# Antibody variants against alkylphosphonate utilization protein

The target, alkylphosphonate utilization protein: MENLPDCPQCNCKYVYSDGSGLICPECNFEFQPSDVEEKVYKDSNGNILVDGDTVIITQNLKVKGASSSLKKGTKVKNIRLVEPEDGVHDISCKIPGFGAMMLKTSIVKKA

The starting antibody Fv, numbered sequentially along each chain: VH: QITLKESGPTLVKPTQTLTLTCTFSGFLLLTILGSYSWIRQPPGKALEWLALIFPNDKKDNNPSLKSRLTVTKDTSKNQVVLTMTNMDPVDTATYYCARGRNASGLSYWGQGTLVTVSS VL: DIQMTQSPSSLSTSVGDRVTITCRASQGILPVLAWYQQKPGKAPKLLIYEAKRLRSGVASRFSGSGSGTDFTFTISSLQPEDVATYFCQQSFDEAWTFGQGTKLEIK

All structures and effects here are computed predictions, and none has been confirmed by experiment.

## 1. Heavy Asn56Met

Does heavy Asn56Met, in CDR-H2, compromise predicted binding?

Result: No, predicted binding is intact. Asn56 rests against target Val50 and hydrogen-bonds to Asp53, whereas methionine only grazes Val50, so that bond appears dispensable. The parent sequence, meaning the best design so far, stays unchanged.

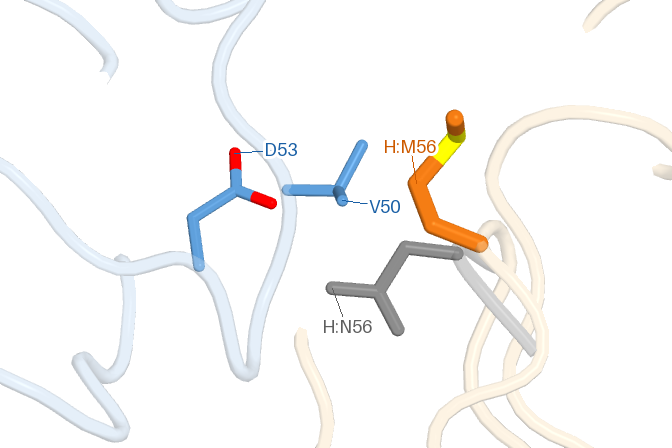
Heavy Asn56Met beside target Val50 and Asp53, with the old side chain gray, the new one orange and target residues blue. These views use one predicted model apiece and draw its polar contacts as dashes; a bond that most other predictions lack is treated as absent in the text.

## 2. Light Val32Ile and Asp93Gly

Do light Val32Ile in CDR-L1 and Asp93Gly in CDR-L3 push modelled affinity up or down?

Result: Neither direction, it seems. Ile32 loses valine's packing against target Arg80, and Gly93 gives up a backbone hydrogen bond to Arg80 and a salt bridge to Lys94. Heavy Ala103 now meets Arg80, perhaps compensating. Neither edit is kept.

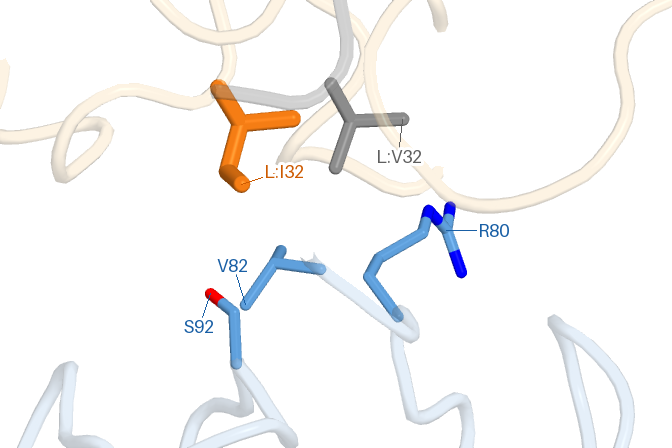
Light Val32Ile with target Arg80, Val82 and Ser92.

## 3. Light Leu30Trp

True or false: with light Leu30Trp in CDR-L1, predicted binding falls below that of the parent sequence.

Result: False; it is about the same. Leucine lies against target Ala100, Met101 and Met102 and hydrogen-bonds to Ser92 through its backbone. The bulkier tryptophan retains only Met102, so the contacts do not explain the tie. Leucine stays.

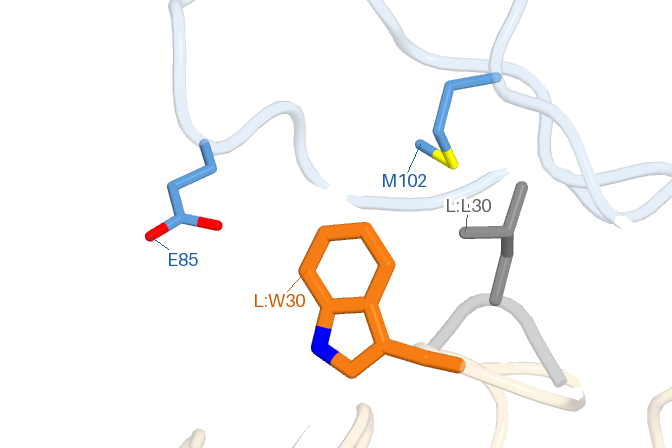
Light Leu30Trp with target Glu85 and Met102.

## 4. Light Ser56His

What is the expected effect of light Ser56His, in CDR-L2, on binding?

Result: Essentially none is expected. Serine has no stable partner, while histidine reaches target Pro33. Elsewhere, the heavy chain gains contacts with target Phe29 and Asp35 as the light chain loses some with Glu83, possibly an even trade. The edit is dropped.

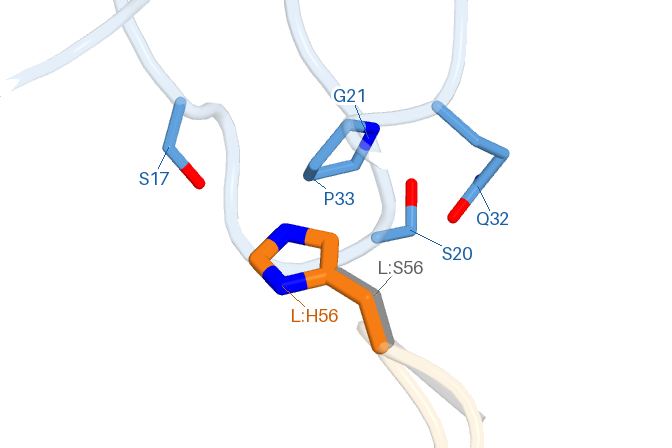
Light Ser56His with target residues including Gln32 and Pro33.

## 5. Light Glu94Asp

Is light Glu94Asp, in CDR-L3, predicted to compromise binding?

Result: No, modelled binding holds. Both acidic side chains hydrogen-bond to target Asn78, so the shorter one apparently reaches far enough. The parent sequence keeps glutamate.

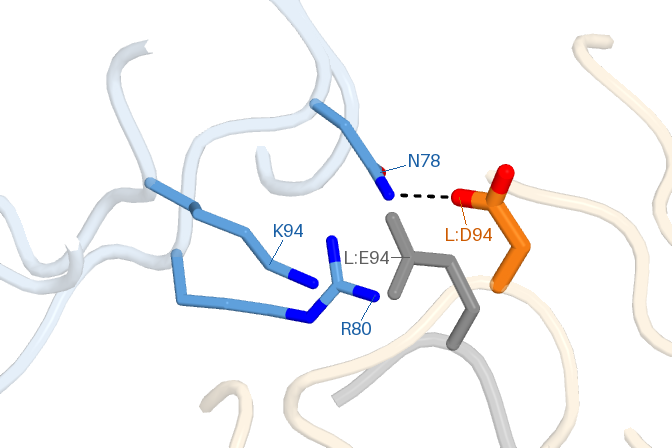
Light Glu94Asp with target Asn78, Arg80 and Lys94.

## 6. Heavy Asp60Phe

Does heavy Asp60Phe, in CDR-H2, move predicted affinity up or down?

Result: Up. Aspartate only brushes target Asn78, and phenylalanine makes no lasting contact. Target Lys94 exchanges its salt bridge with light Asp93 for a hydrogen bond with light Gln27. These contacts do not readily explain the gain, though removing a negative charge may suit this acidic target. Phe60 is carried forward.

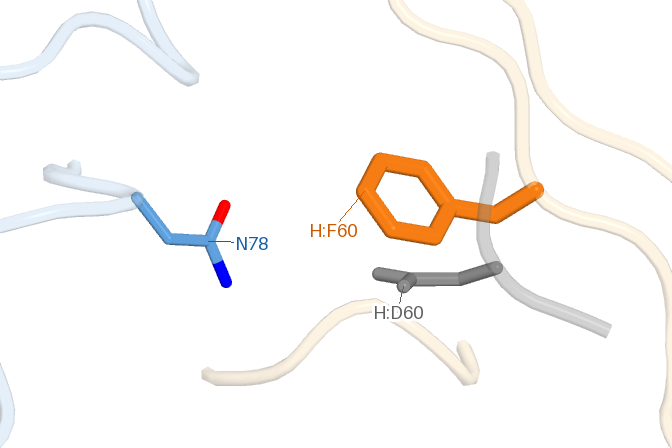
Heavy Asp60Phe with target Asn78.

## 7. Heavy Phe27Leu

True or false: heavy Phe27Leu, in CDR-H1, is expected to bind less well than the parent sequence.

Result: False; it is expected to bind about as well. Phenylalanine skims target Asp35. In the variant the antibody shifts, and heavy Leu27 and Leu30 both settle against Asp35 without evident benefit. Phe27 stays.

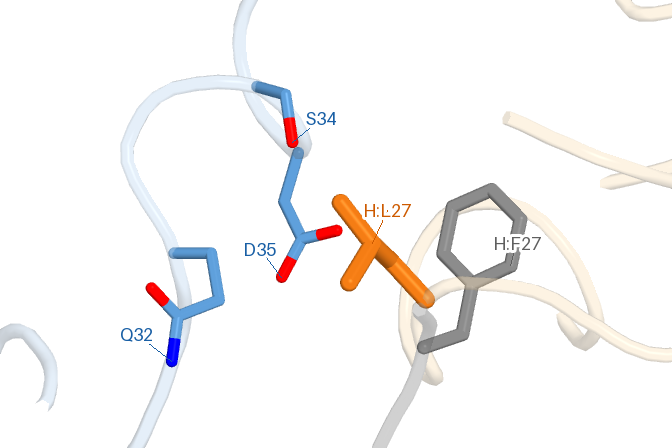
Heavy Phe27Leu with target Gln32, Ser34 and Asp35.

## 8. Heavy Asn102Gln

How is heavy Asn102Gln, in CDR-H3, expected to affect binding?

Result: It is expected to diminish binding. Glutamine preserves asparagine's packing and backbone hydrogen bond with target Asp51 and even adds contact with Arg80, so lost contacts do not account for the decline. The amide is unchanged, which suggests that the extra length is hard to accommodate. Asn102 stays.

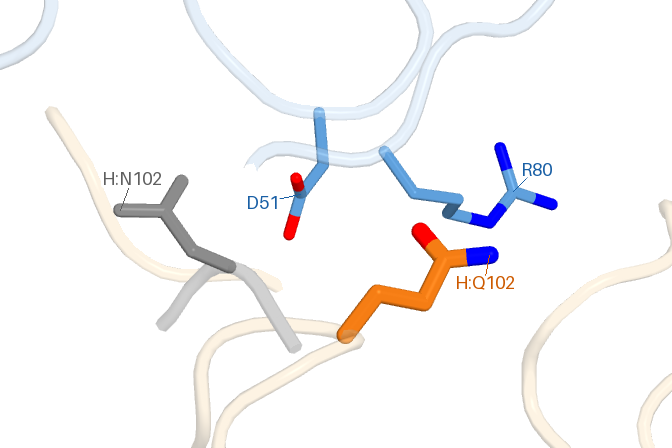
Heavy Asn102Gln with target Asp51 and Arg80.

## 9. Heavy Thr31Ser and Ser104Arg

Do heavy Thr31Ser in CDR-H1 and Ser104Arg in CDR-H3 compromise predicted binding?

Result: They don't; they are predicted to strengthen it. Position 31 loses a faint contact with target Gln9. Where Ser104 has no regular partner, arginine lies along target Glu37 and forms a salt bridge with Glu83. The antibody also repositions, adding hydrogen bonds to target Arg80. A positive charge plausibly suits this acidic patch, but this variant cannot separate the edits. Both are kept.

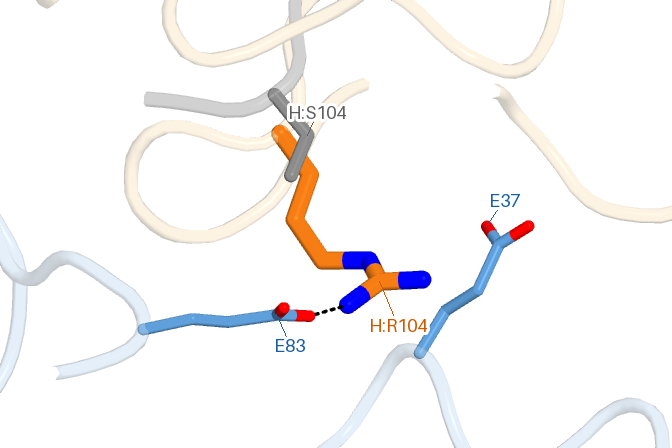
Heavy Ser104Arg with target Glu37 and Glu83.

## 10. Heavy Asn102Lys

Does heavy Asn102Lys, in CDR-H3, send computed affinity up or down?

Result: Down, by a wide margin. In the parent sequence, Asn102 now nestles against target Tyr41 and Leu81, hydrogen-bonds to the Lys39 backbone, and bonds to Asp51 and Arg80 through its own backbone. With lysine, the complex cannot be modelled reliably. As with glutamine, length may be the problem, perhaps compounded by a positive charge near Arg80. Asn102 stays.

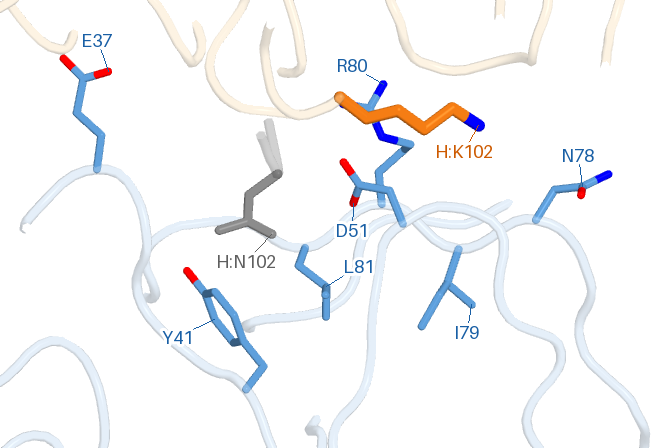
Heavy Asn102Lys overlaid on the parent complex, with target residues including Tyr41, Asp51, Arg80 and Leu81.

## 11. Light Ser91Gly

True or false: light Ser91Gly, in CDR-L3, weakens modelled binding relative to the parent sequence.

Result: False; the prediction is much the same. Glycine loses serine's side-chain hydrogen bond to target Arg80 but keeps the backbone one, so the hydroxyl seems optional. Light Asp93 gains a backbone bond to Arg80, while heavy Asn102 and Ala103 lose contacts along that strand. Serine is retained.

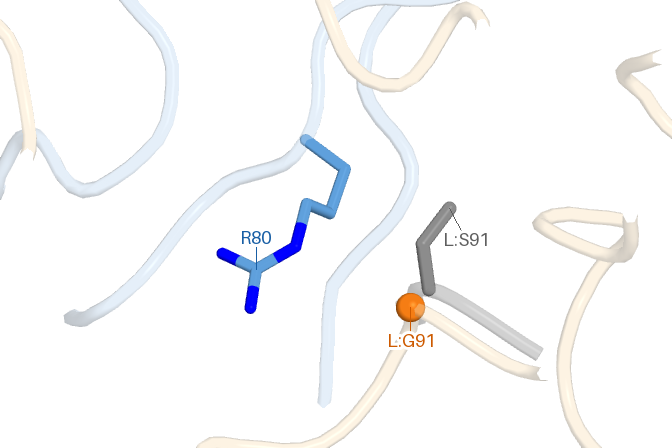
Light Ser91Gly with target Arg80.

## 12. Heavy Leu28Ser and Pro55Ala

What effect on binding is expected from heavy Leu28Ser in CDR-H1 together with Pro55Ala in CDR-H2?

Result: They are expected to enhance it. Position 28 moves from target Asp35 to Gln32, and Ala55 gives up proline's contacts with Val50 and Asp51. As the antibody shifts, heavy Ser31 hydrogen-bonds to target Asp35 and heavy Ile32 meets Phe29. Smaller residues may let the loops settle better, although neither edit can be credited alone. Both join the parent sequence.

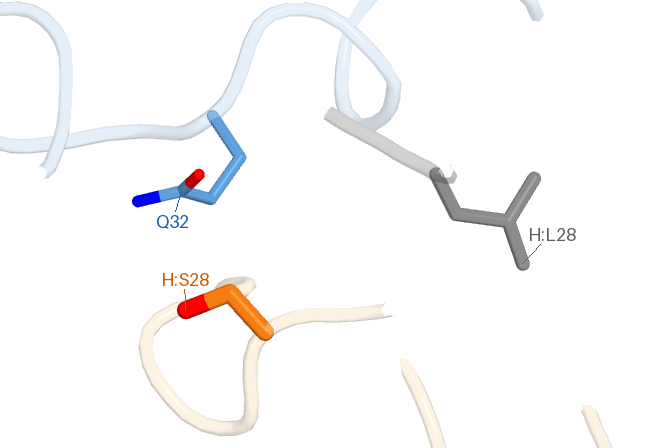
Heavy Leu28Ser with target Gln32.

## 13. Heavy Ser31Thr

Does the CDR-H1 reversion heavy Ser31Thr compromise computed binding?

Result: No, it is predicted to remain intact. Threonine loses serine's hydrogen bond to target Asp35, while heavy Leu29 and Leu30 replace Ile32 against target Phe29. The tie hints that Ser104Arg drives the gain in variant 9, though the surrounding sequence now differs. Ser31 stays.

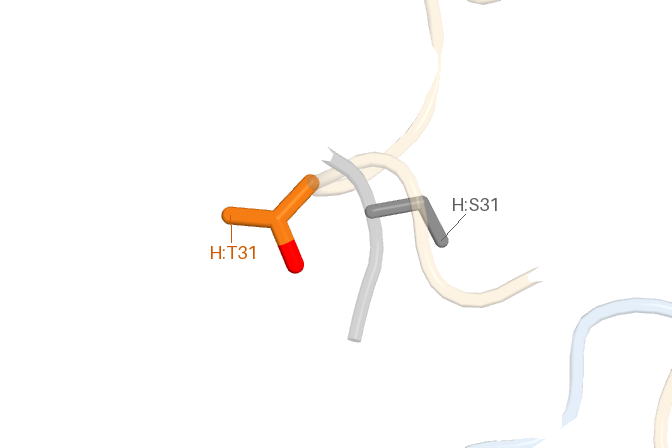
Heavy Ser31Thr, with no target residue near enough to draw.

## 14. Heavy Ile32Asp

Would you expect heavy Ile32Asp, in CDR-H1, to push predicted affinity up or down?

Result: Up. Isoleucine contacts target Phe29, Asp35 and Ile48, whereas aspartate merely sits near the like-charged Glu38, which does not explain a gain. The benefit may come from the accompanying shift of the antibody: heavy Arg99 regains a salt bridge to target Glu38, heavy Arg101 bonds to the Lys39 backbone, and heavy Ala55 meets Val50. Asp32 is carried forward.

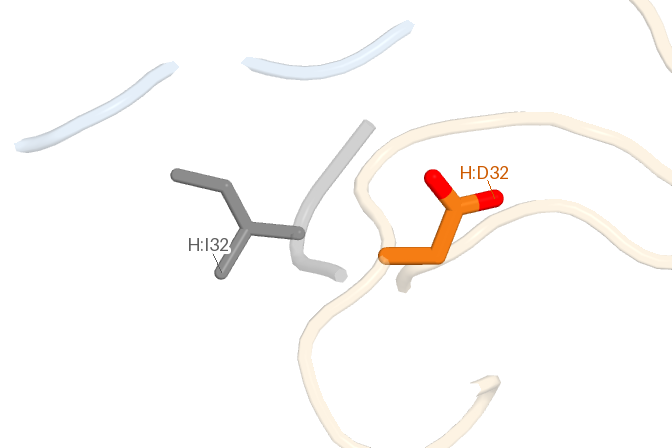
Heavy Ile32Asp, with no target residue within drawing range.

## 15. Heavy Arg99Asn

True or false: with heavy Arg99Asn in CDR-H3, the antibody is predicted to bind less well than the parent sequence.

Result: False; predicted binding is comparable. Asparagine loses the salt bridge to target Glu38, but heavy Asp32 also ceases to sit near that glutamate. Lost attraction and relieved repulsion may cancel. Arg99 stays.

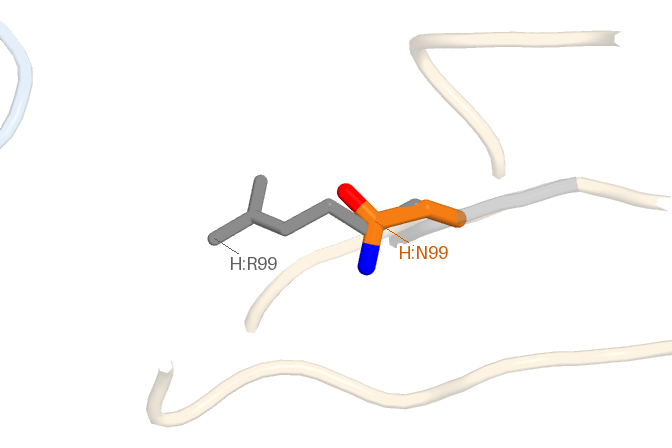
Heavy Arg99Asn, with no target residue close enough to show.

## 16. Heavy Arg101Tyr

What is heavy Arg101Tyr, in CDR-H3, expected to do to binding?

Result: No appreciable effect is expected. Tyrosine loses arginine's salt bridge and hydrogen bond to target Glu38, but lies against Glu38 and Lys39 and still bonds to the Lys39 backbone. Reach and hydrogen bonding may matter more here than charge. The edit is not kept.

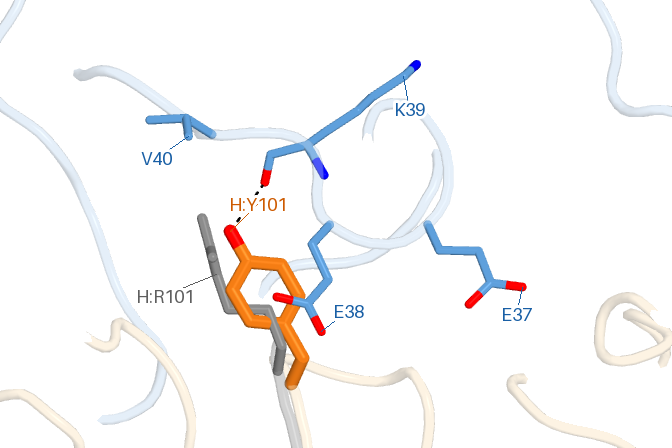
Heavy Arg101Tyr with target Glu37, Glu38, Lys39 and Val40.

## The best design and what the predictions favor

Variant 14 is the best overall, with far better predicted binding than the start. It carries heavy Leu28Ser, Thr31Ser, Ile32Asp, Pro55Ala, Asp60Phe and Ser104Arg.

Its sequence: VH: QITLKESGPTLVKPTQTLTLTCTFSGFSLLSDLGSYSWIRQPPGKALEWLALIFANDKKFNNPSLKSRLTVTKDTSKNQVVLTMTNMDPVDTATYYCARGRNARGLSYWGQGTLVTVSS VL: DIQMTQSPSSLSTSVGDRVTITCRASQGILPVLAWYQQKPGKAPKLLIYEAKRLRSGVASRFSGSGSGTDFTFTISSLQPEDVATYFCQQSFDEAWTFGQGTKLEIK

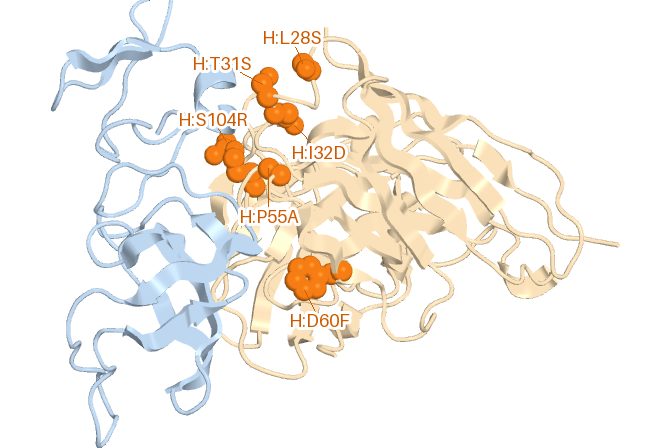
The final complex, with the target pale blue, the antibody pale orange and side chains that differ from the start as orange spheres.

The predictions favor a binder centered on the target strand from Arg80 to Val82, held by heavy Asn102 and Ala103 and light Val32, Ser91 and Trp96. The clearest preference is for a short, neutral amide at heavy 102.

Around this center, they favor basic side chains facing the target's acids: heavy Arg104 and light Arg53 at Glu83, light Lys52 at Glu85, and light Arg55 at Glu37. Nonpolar residues cover the flanks, with heavy Leu33, Phe54 and Ala55 over target Val50 to Gly52, and light Leu30 and Phe92 around target Ala100 to Met102.

Heavy Asp32 and Phe60 are favored, probably for indirect reasons, as is the pairing of small residues at heavy 28 and 55. Heavy 56, 99 and 101 each tolerate losing a polar interaction. The things to avoid are longer side chains at heavy 102, especially lysine, and relying on extra peripheral contacts, which bring no predicted gain at heavy 27 or light 56.